The target is restriction endonuclease fold toxin 7 from Xanthomonadales, possibly a single domain of it.

Target sequence: MRKVANIGDKVAVQMGSGKTRFPDGIIESISLSEVKNVSRQGLTSQIRDYLQFSRDNNLRFDLYTNDDTKISGPLQAIIDAGDINHVRLPMN

Starting nanobody, numbered sequentially along the chain: DVQLVESGGGLVQPGGSLRLSCAASGFTSSIAAMSWFRQAPGKEREFIGAILVSITATYYADSEKGRFTISRDNSKNTLYLQMNSLRPEDTAVYYCAAILNSSKYKHNTIDYWGQGTLVTVSS

Co-folded model of the target and the binder:
């Protein structure tokens, strides 16, 4: 998947962990969005930060991955519980 | 009922331009992404690109050469494909597709397909 994305300027967001992160999208009172163009995605500190931020702000956490991205067991469990909206994008 | 209806296909000369439209109707669940595919005669269906609806982000297949632009009209729930500098090899049926946010997921197949619109590029 080639990124010729017309995403507006990313916004710096202070996480509950104290880190500053740049999610691919945030819409107040609606959603936080992150796009991962990776072969494998685990429950990383970045994902945990976004999950906690989304919970604290009553946002839907939209996680977009490639169609073939491998999701780790711990992350899959959170997705299955409904805490992350995982959407696979079609690949070339 | 949920429908995706493509329009705007037709015959165009090499070097020409076309804008395809895809009107979405009947959706009761929120759309996560909309995409364009094409299928040339005798070939497998090929991904062109997608738009992520909530953040208005667009992605294109690696093979796409910058001649095509995907956009969406927020007020009309309509997806567009602007195709410029068309070549005979762009001849195909062009399909609109939608993926919903309705999340029990599984792995992610296109939830809805349009019927397609034929684009023919020929002198």
């Amino acid at each position: 998947m080639r990124k010729v994305a017309n995403i507006g300027d990313k916004v710096a967001v202070q996480m509950g962990s104290g880190k500053t992160r740049f999610p691919d999208g945030i819409i107040e009172s609606i959603s936080l969005s992150e796009v991962k163009n990776v072969s494998r995605q685990g429950l990383t500190s970045q994902i945990r930060d976004y999950l906690q931020f989304s919970r604290d702000n009553n946002l839907r956490f939209d996680l977009y991955t490639n169609d073939d991205t491998k999701i780790s067991g711990p992350l899959q469990a959170i997705i299955d519980a409904g805490d992350i909206n995982h959407v696979r994008l079609p690949m070339n | 009922d949920v429908q995706l209806v493509e329009s705007g296909g037709g015959l165009v000369q090499p070097g020409g331009s076309l804008r395809l439209s895809c009107a979405a109707s009947g959706f009761t669940s929120s759309i996560a992404a909309m995409s364009w595919f094409r299928q040339a005669p005798g070939k497998e269906r090929e991904f062109i690109g997608a738009i992520l609806v909530s953040i208005t982000a667009t992605y294109y297949a690696d093979s796409e050469k910058g001649r095509f632009t995907i956009s969406r009209d927020n007020s009309k729930n309509t997806l567009y494909l602007q195709m410029n500098s068309l070549r005979p090899e762009d001849t195909a049926v062009y399909y609109c597709a939608a993926i919903l946010n309705s999340s029990k997921y599984k792995h992610n197949t296109i939830d809805y397909w349009g019927q397609g619109t034929l684009v023919t590029v020929s002198s």

All structures here are computer models, and the binding outcomes are predicted from them rather than measured.

Step 1 makes three changes to the starting nanobody: A57L and T58M in CDR2, and H107W in CDR3. The start has no reliable placement on the target, so the old residues have no assignable contacts. The variant comes out behind in the prediction. It cannot be placed reliably either, which leaves the effect of these larger, more hydrophobic side chains unexplained.

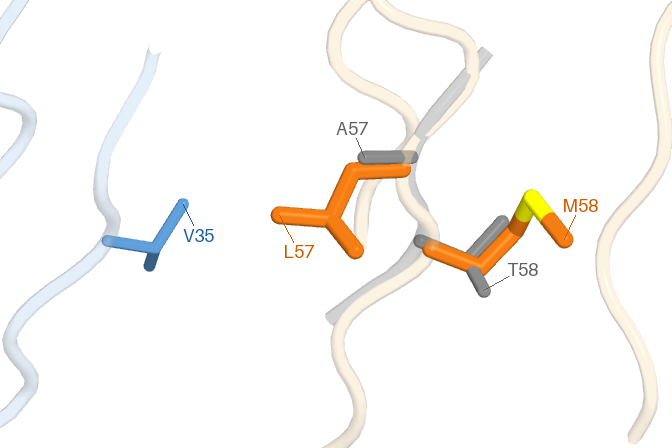
T58M and A57L near target V35, with the old binder overlaid on the new model, old side chains in gray, new ones in orange and target residues in blue. Throughout, dashed lines are the polar contacts of just the one model drawn; the text goes by what most predictions agree on, which may be fewer bonds.

Step 2 applies N101K, K106R and H107L to the start, all at CDR3 positions with no known contacts. Predicted binding is weaker. The loop gains positive charge, but the binder still has no definite position from which to infer a cause. The start remains the current lead.

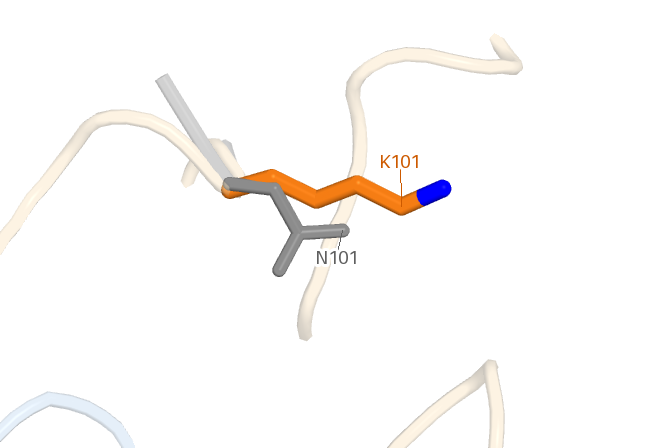
N101K, with the old binder overlaid on the new model and no target residue close enough to draw.

Step 3 combines A57L and T58Q in CDR2 with T109E in CDR3, again with no earlier contacts to go on. Computed binding goes up sharply, and this variant becomes the current lead. The binder now settles on the target, with its L57 against target I7 and its Q58 against target V4, while E109 makes no lasting contact. The CDR2 pair plausibly helps by covering hydrophobic side chains near the target's N-terminus, although this step cannot separate the three changes.

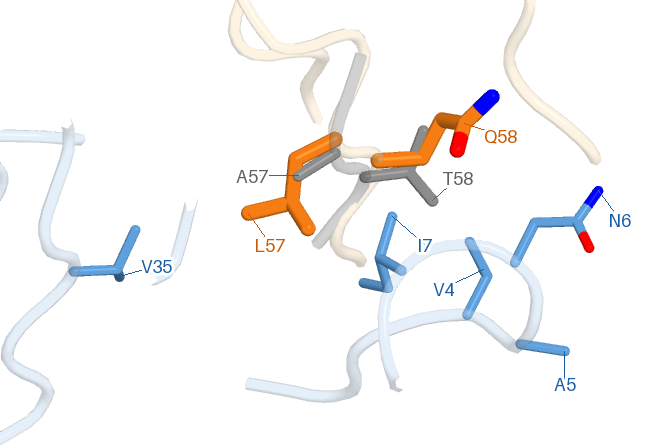
T58Q and A57L beside target V4, A5, N6, I7 and V35.

Step 4 is S54W, at a CDR2 serine that hydrogen-bonds to target Y64. The change is predicted to weaken binding greatly. The binder no longer has a dependable placement. A likely reason is that the large, rigid indole cannot fit where the serine sits, in addition to removing its hydroxyl.

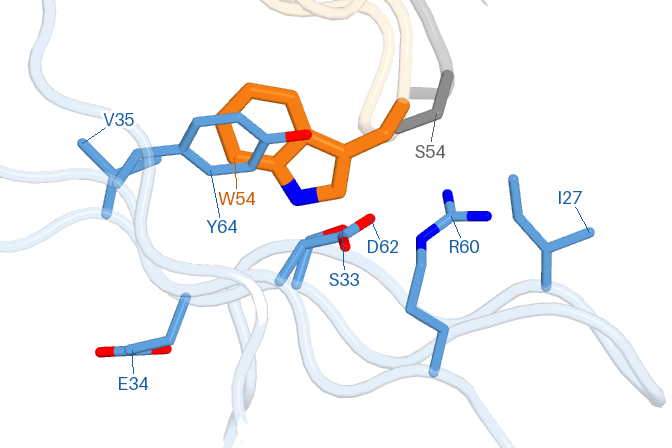
S54W overlaid on the earlier complex, near target I27, S33, V35, R60 and Y64.

Step 5 tries S54G, removing the side chain that bonds to target Y64. Computed binding goes down. The glycine only grazes target I27, so the hydrogen bond appears to be lost with almost no packing to replace it. Glycine may also loosen the loop.

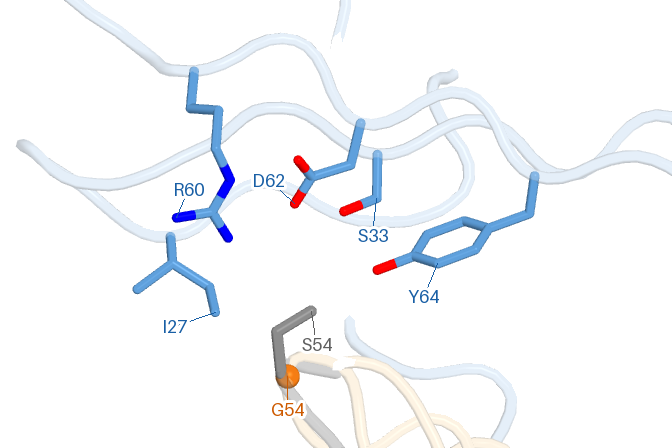
S54G with target I27, S33, R60, D62 and Y64.

Step 6 makes L57W, at the binder leucine that rests on target I7. Predicted binding is about the same, and the current lead keeps L57. The tryptophan touches target K3, D24 and V35 as well as I7. Elsewhere, binder D62 meets target M1 and hydrogen-bonds to the backbone of target R2, and binder N101 reaches target N85. There seems to be room for a large ring here, but the contacts do not explain why the broader interface brings no gain.

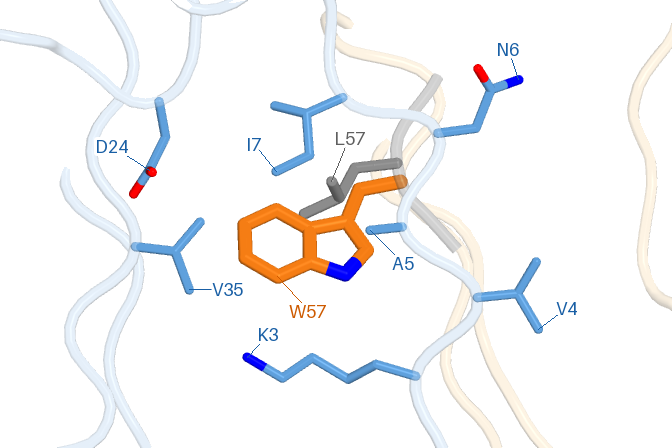
L57W among target K3, V4, A5, I7, D24 and V35.

Step 7 joins L57W to two CDR3 changes, K106Q and I110V. In the current lead, L57 touches target I7, K106 has no regular partner and I110 just brushes target P90. This variant comes out far behind in the prediction, with no trustworthy bound arrangement. Since L57W alone is predicted to be harmless, the cost probably lies in the CDR3 changes or in the combination.

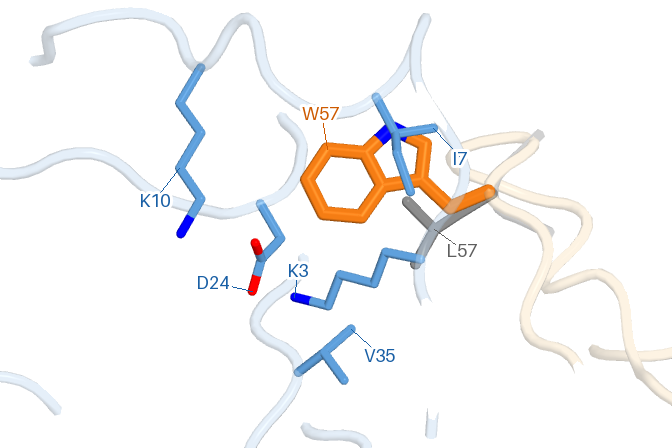
L57W overlaid on the earlier complex, near target K3, I7, K10, D24 and V35.

Step 8 is K106R, at the binder lysine that makes no sustained contact with the target. Computed binding is essentially unchanged, and the current lead retains lysine. The arginine lies close to target R88, bringing two positive charges together. Any repulsion seems to matter little, perhaps because both side chains are long and flexible.

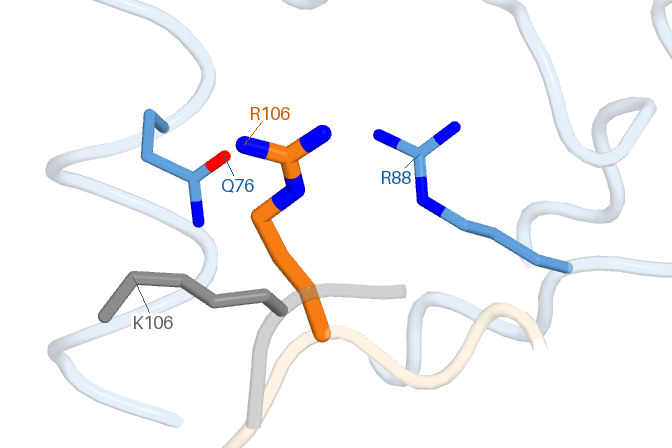
K106R with target Q76 and R88.

Step 9 makes Y59K in CDR2. The tyrosine lies against target M1 and L89 and hydrogen-bonds to the backbone of target P90. The change is predicted to be very harmful, and the model loses its defined binding position. Lysine probably fails because it puts a charge among hydrophobic side chains and lacks a broad ring to cover them.

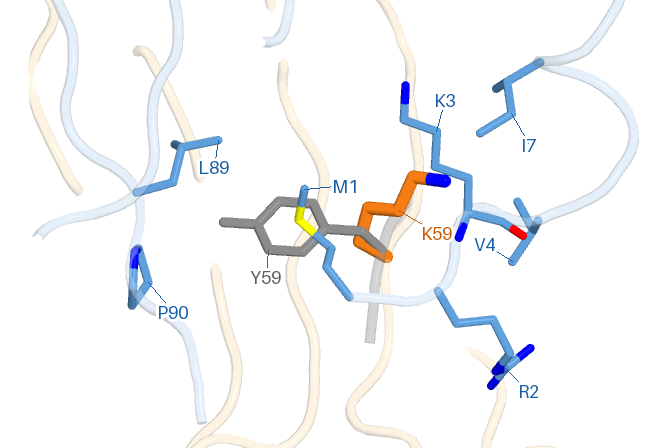
Y59K overlaid on the earlier complex, near target M1, K3, L89 and P90.

Step 10, L57A, returns the binder leucine on target I7 to its starting identity. Predicted binding is weaker. The alanine still touches I7, but binder Y59 loses its hydrogen bond to the backbone of target P90. This isolates one of the changes from step 3 and suggests that a larger side chain at 57 helps seat the rest of CDR2.

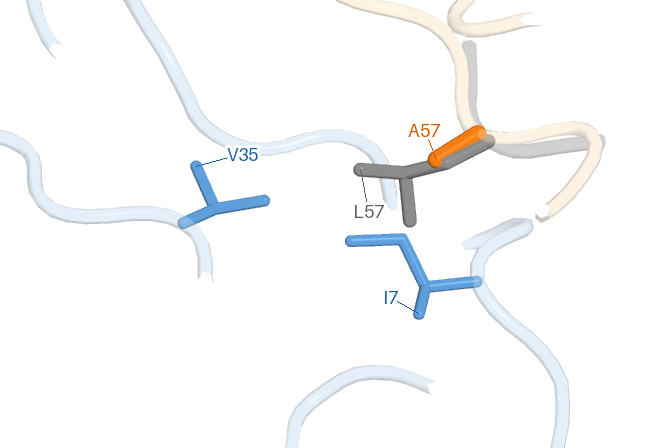
L57A beside target I7 and V35.

Step 11 brings together Q58T, I99S and H107L. Binder Q58 contacts target V4, binder I99 sits against target P90, and binder H107 has no consistent contact. Computed binding goes down steeply, and the variant cannot be positioned with confidence. Exchanging a hydrophobic partner of P90 for a small polar serine is a plausible cause, but none of these changes is tested alone.

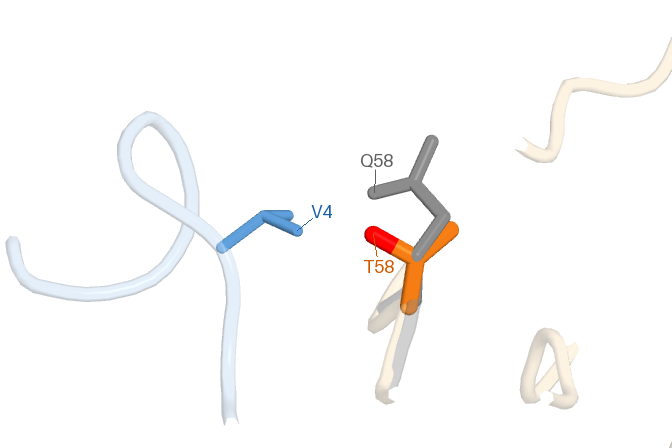
Q58T overlaid on the earlier complex, beside target V4.

Step 12 is Y59F, which keeps the ring that touches target M1 and L89 and removes the hydroxyl that bonds to target P90. The variant comes out behind in the prediction. Phenylalanine contacts target M1, L89 and M91. Binder D62 also gains contact with target M1 and a hydrogen bond to the target R2 backbone, while binder N108 meets target D67. These additions apparently do not make up for the missing bond to P90.

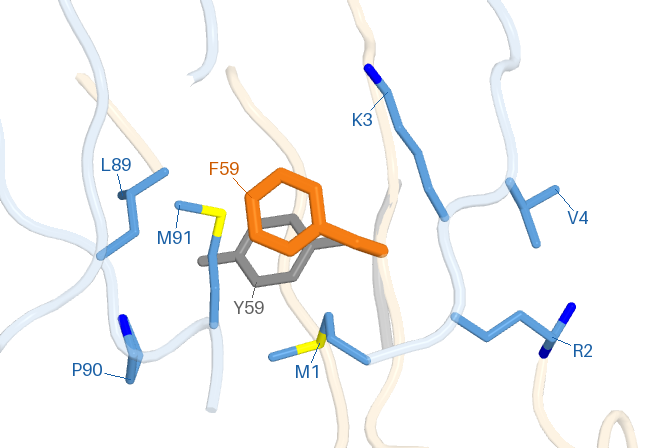
Y59F among target M1, R2, K3, L89, P90 and M91.

Step 13 tries S54M, replacing the binder serine that hydrogen-bonds to target Y64. The change is predicted to strengthen binding and joins the current lead. Methionine gives up the hydrogen bond and lies against target I27 and I30. Its flexible, unbranched chain may reach these hydrophobic residues in a way that neither glycine nor the bulky tryptophan can.

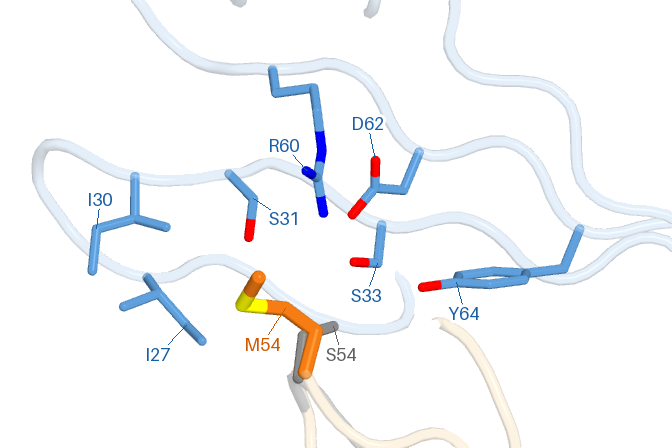
S54M with target I27, I30, S31, S33 and Y64.

Step 14 makes Y105E, at a CDR3 tyrosine that leans on target R88. Predicted binding is much weaker, and no reliable complex emerges. Although glutamate could in principle pair with arginine, it does not substitute for tyrosine here. The ring may provide a flat surface for R88 or help hold the shape of CDR3.

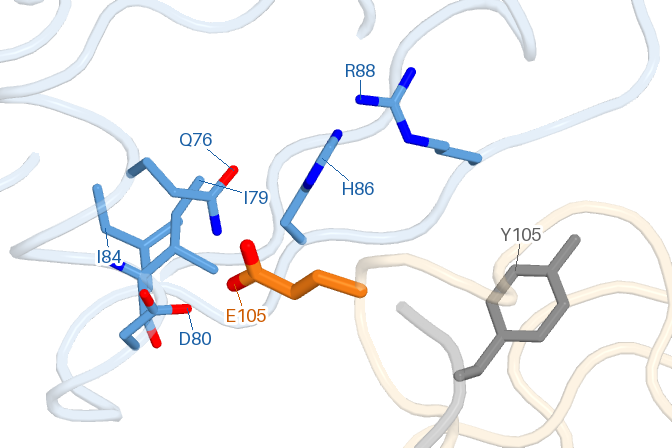
Y105E overlaid on the earlier complex, near target Q76, I79, D80, H86 and R88.

Step 15 is Y59G. In the current lead this tyrosine touches target M1, K3, L89 and M91 and hydrogen-bonds to the target P90 backbone. Computed binding falls a long way, and the binder's position becomes uncertain. Removing the side chain presumably empties a central spot where one residue bridges both ends of the target chain.

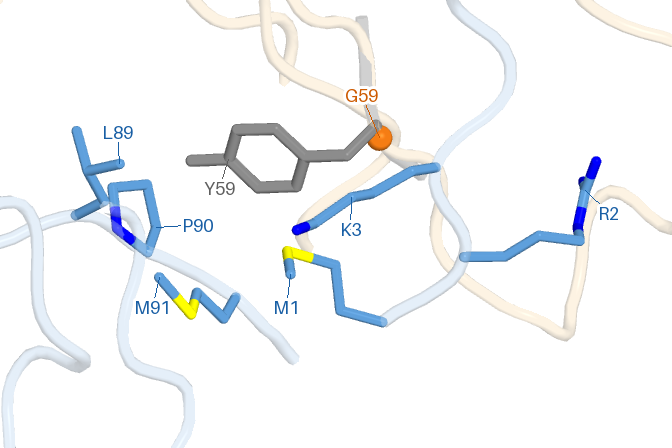
Y59G overlaid on the earlier complex, near target M1, K3, L89, P90 and M91.

Step 16 makes L52I, at a CDR2 leucine that contacts target Y64 and L89. The variant comes out ahead in the prediction and becomes the current lead. Isoleucine keeps both partners, and binder A33 now touches target L89. Meanwhile, binder A32 leaves target V87, and binder N101 loses a hydrogen bond to target N85. Branching closer to the backbone may let the binder sit more snugly around L89, though the contacts alone do not settle the reason.

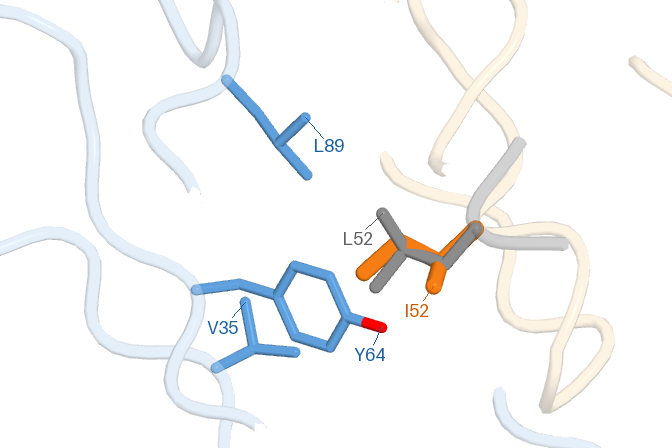
L52I with target V35, Y64 and L89.

Step 17, M54S, restores serine where the binder's methionine now rests on target I27. Predicted binding holds about level, and the current lead keeps M54. The serine makes only glancing contact with target I27 and Y64. Methionine's advantage in step 13 therefore seems to depend on its surroundings: with I52 present, it no longer lies against target I30 and may have less to offer.

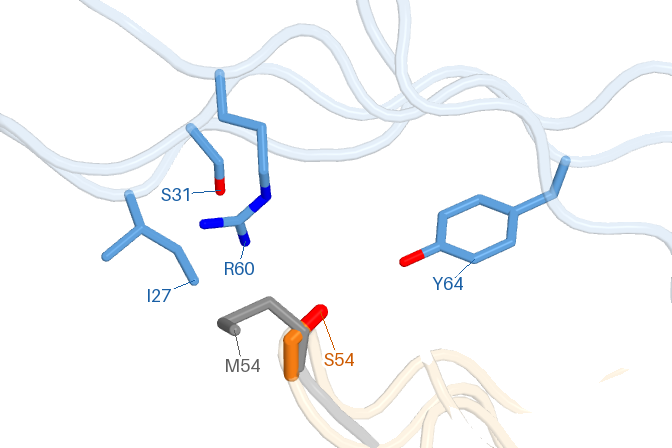
M54S with target I27, S31, R60 and Y64.

Step 18 combines A33L in CDR1 with H107E and N108K in CDR3. Binder A33 touches target L89, H107 skims target D67 and R88, and N108 lies against target D67. The set is predicted to be strongly harmful, leaving no well-defined complex. The new charges look complementary to R88 and D67, but leucine may crowd L89, or the charges may disturb CDR3. The individual effects cannot be separated.

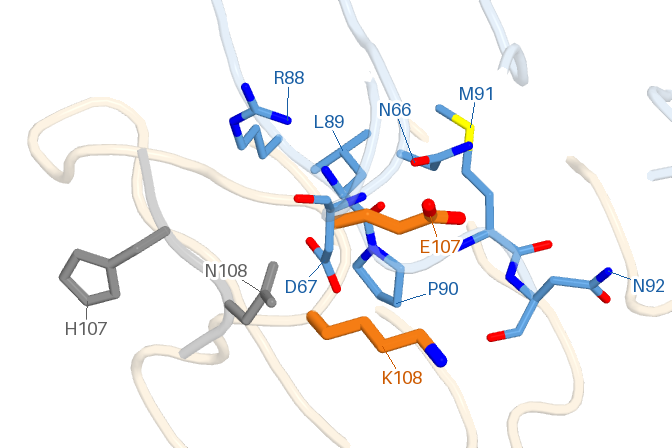
H107E and N108K overlaid on the earlier complex, near target N66, D67, R88, L89 and P90.

Step 19 makes A33V, I52E and Y59H. All three old residues touch target L89. I52 also meets target Y64, while Y59 contacts target M1, K3 and M91 and bonds to the P90 backbone. Predicted binding is far weaker, and the model finds no convincing placement. Burying glutamate beside L89 is probably costly, and histidine may not match tyrosine's reach, but no single change can be assigned the loss.

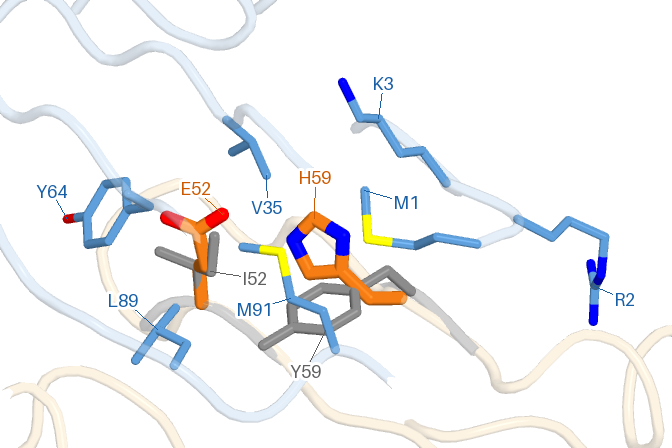
Y59H and I52E overlaid on the earlier complex, near target M1, K3, V35, Y64, L89 and M91.

The best design in the series is the current lead from step 16, carrying L52I, S54M, A57L, T58Q and T109E. Its predicted binding is far stronger than that of the start, and its interface is modelled with moderate confidence.

Final sequence: DVQLVESGGGLVQPGGSLRLSCAASGFTSSIAAMSWFRQAPGKEREFIGAIIVMITLQYYADSEKGRFTISRDNSKNTLYLQMNSLRPEDTAVYYCAAILNSSKYKHNEIDYWGQGTLVTVSS

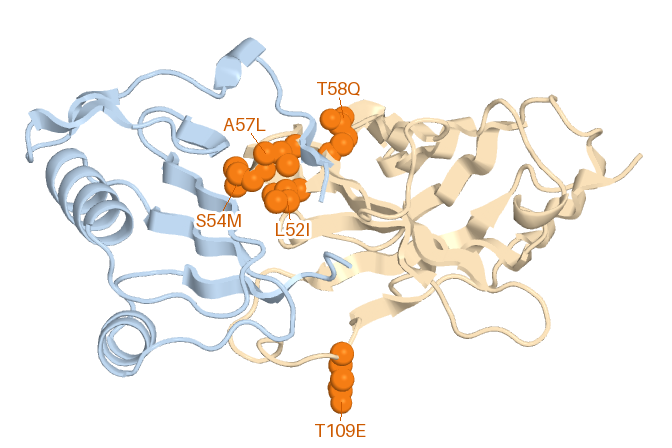
The whole final complex, with the target in pale blue, the binder in pale orange and side chains that differ from the start as orange spheres.

The predictions favor a binder that covers the hydrophobic stretch at target L89, P90 and M91 while running alongside the target's N-terminus. Binder position 59 links these regions and does best as tyrosine, with a ring for packing and a hydroxyl for the P90 backbone. Around it, binder A33, I52 and I99 contact target L89, and binder F37, F47, I99 and I110 contact target P90. Binder Q58 and Y60 form backbone-to-backbone hydrogen bonds with target V4 and R2, respectively, and binder D62 bonds to the backbone of target M1.

Elsewhere on the binder, the predictions prefer isoleucine to leucine at 52, and a sizeable hydrophobic residue at 57, where leucine is enough. Position 54 accepts methionine or, alongside I52, serine. They disfavor tryptophan or glycine at 54, alanine at 57, phenylalanine and especially lysine or glycine at 59, and glutamate in place of Y105. Larger residues at 33 and polar or charged ones at 52 and 99 also look risky, although that evidence comes only from combined changes.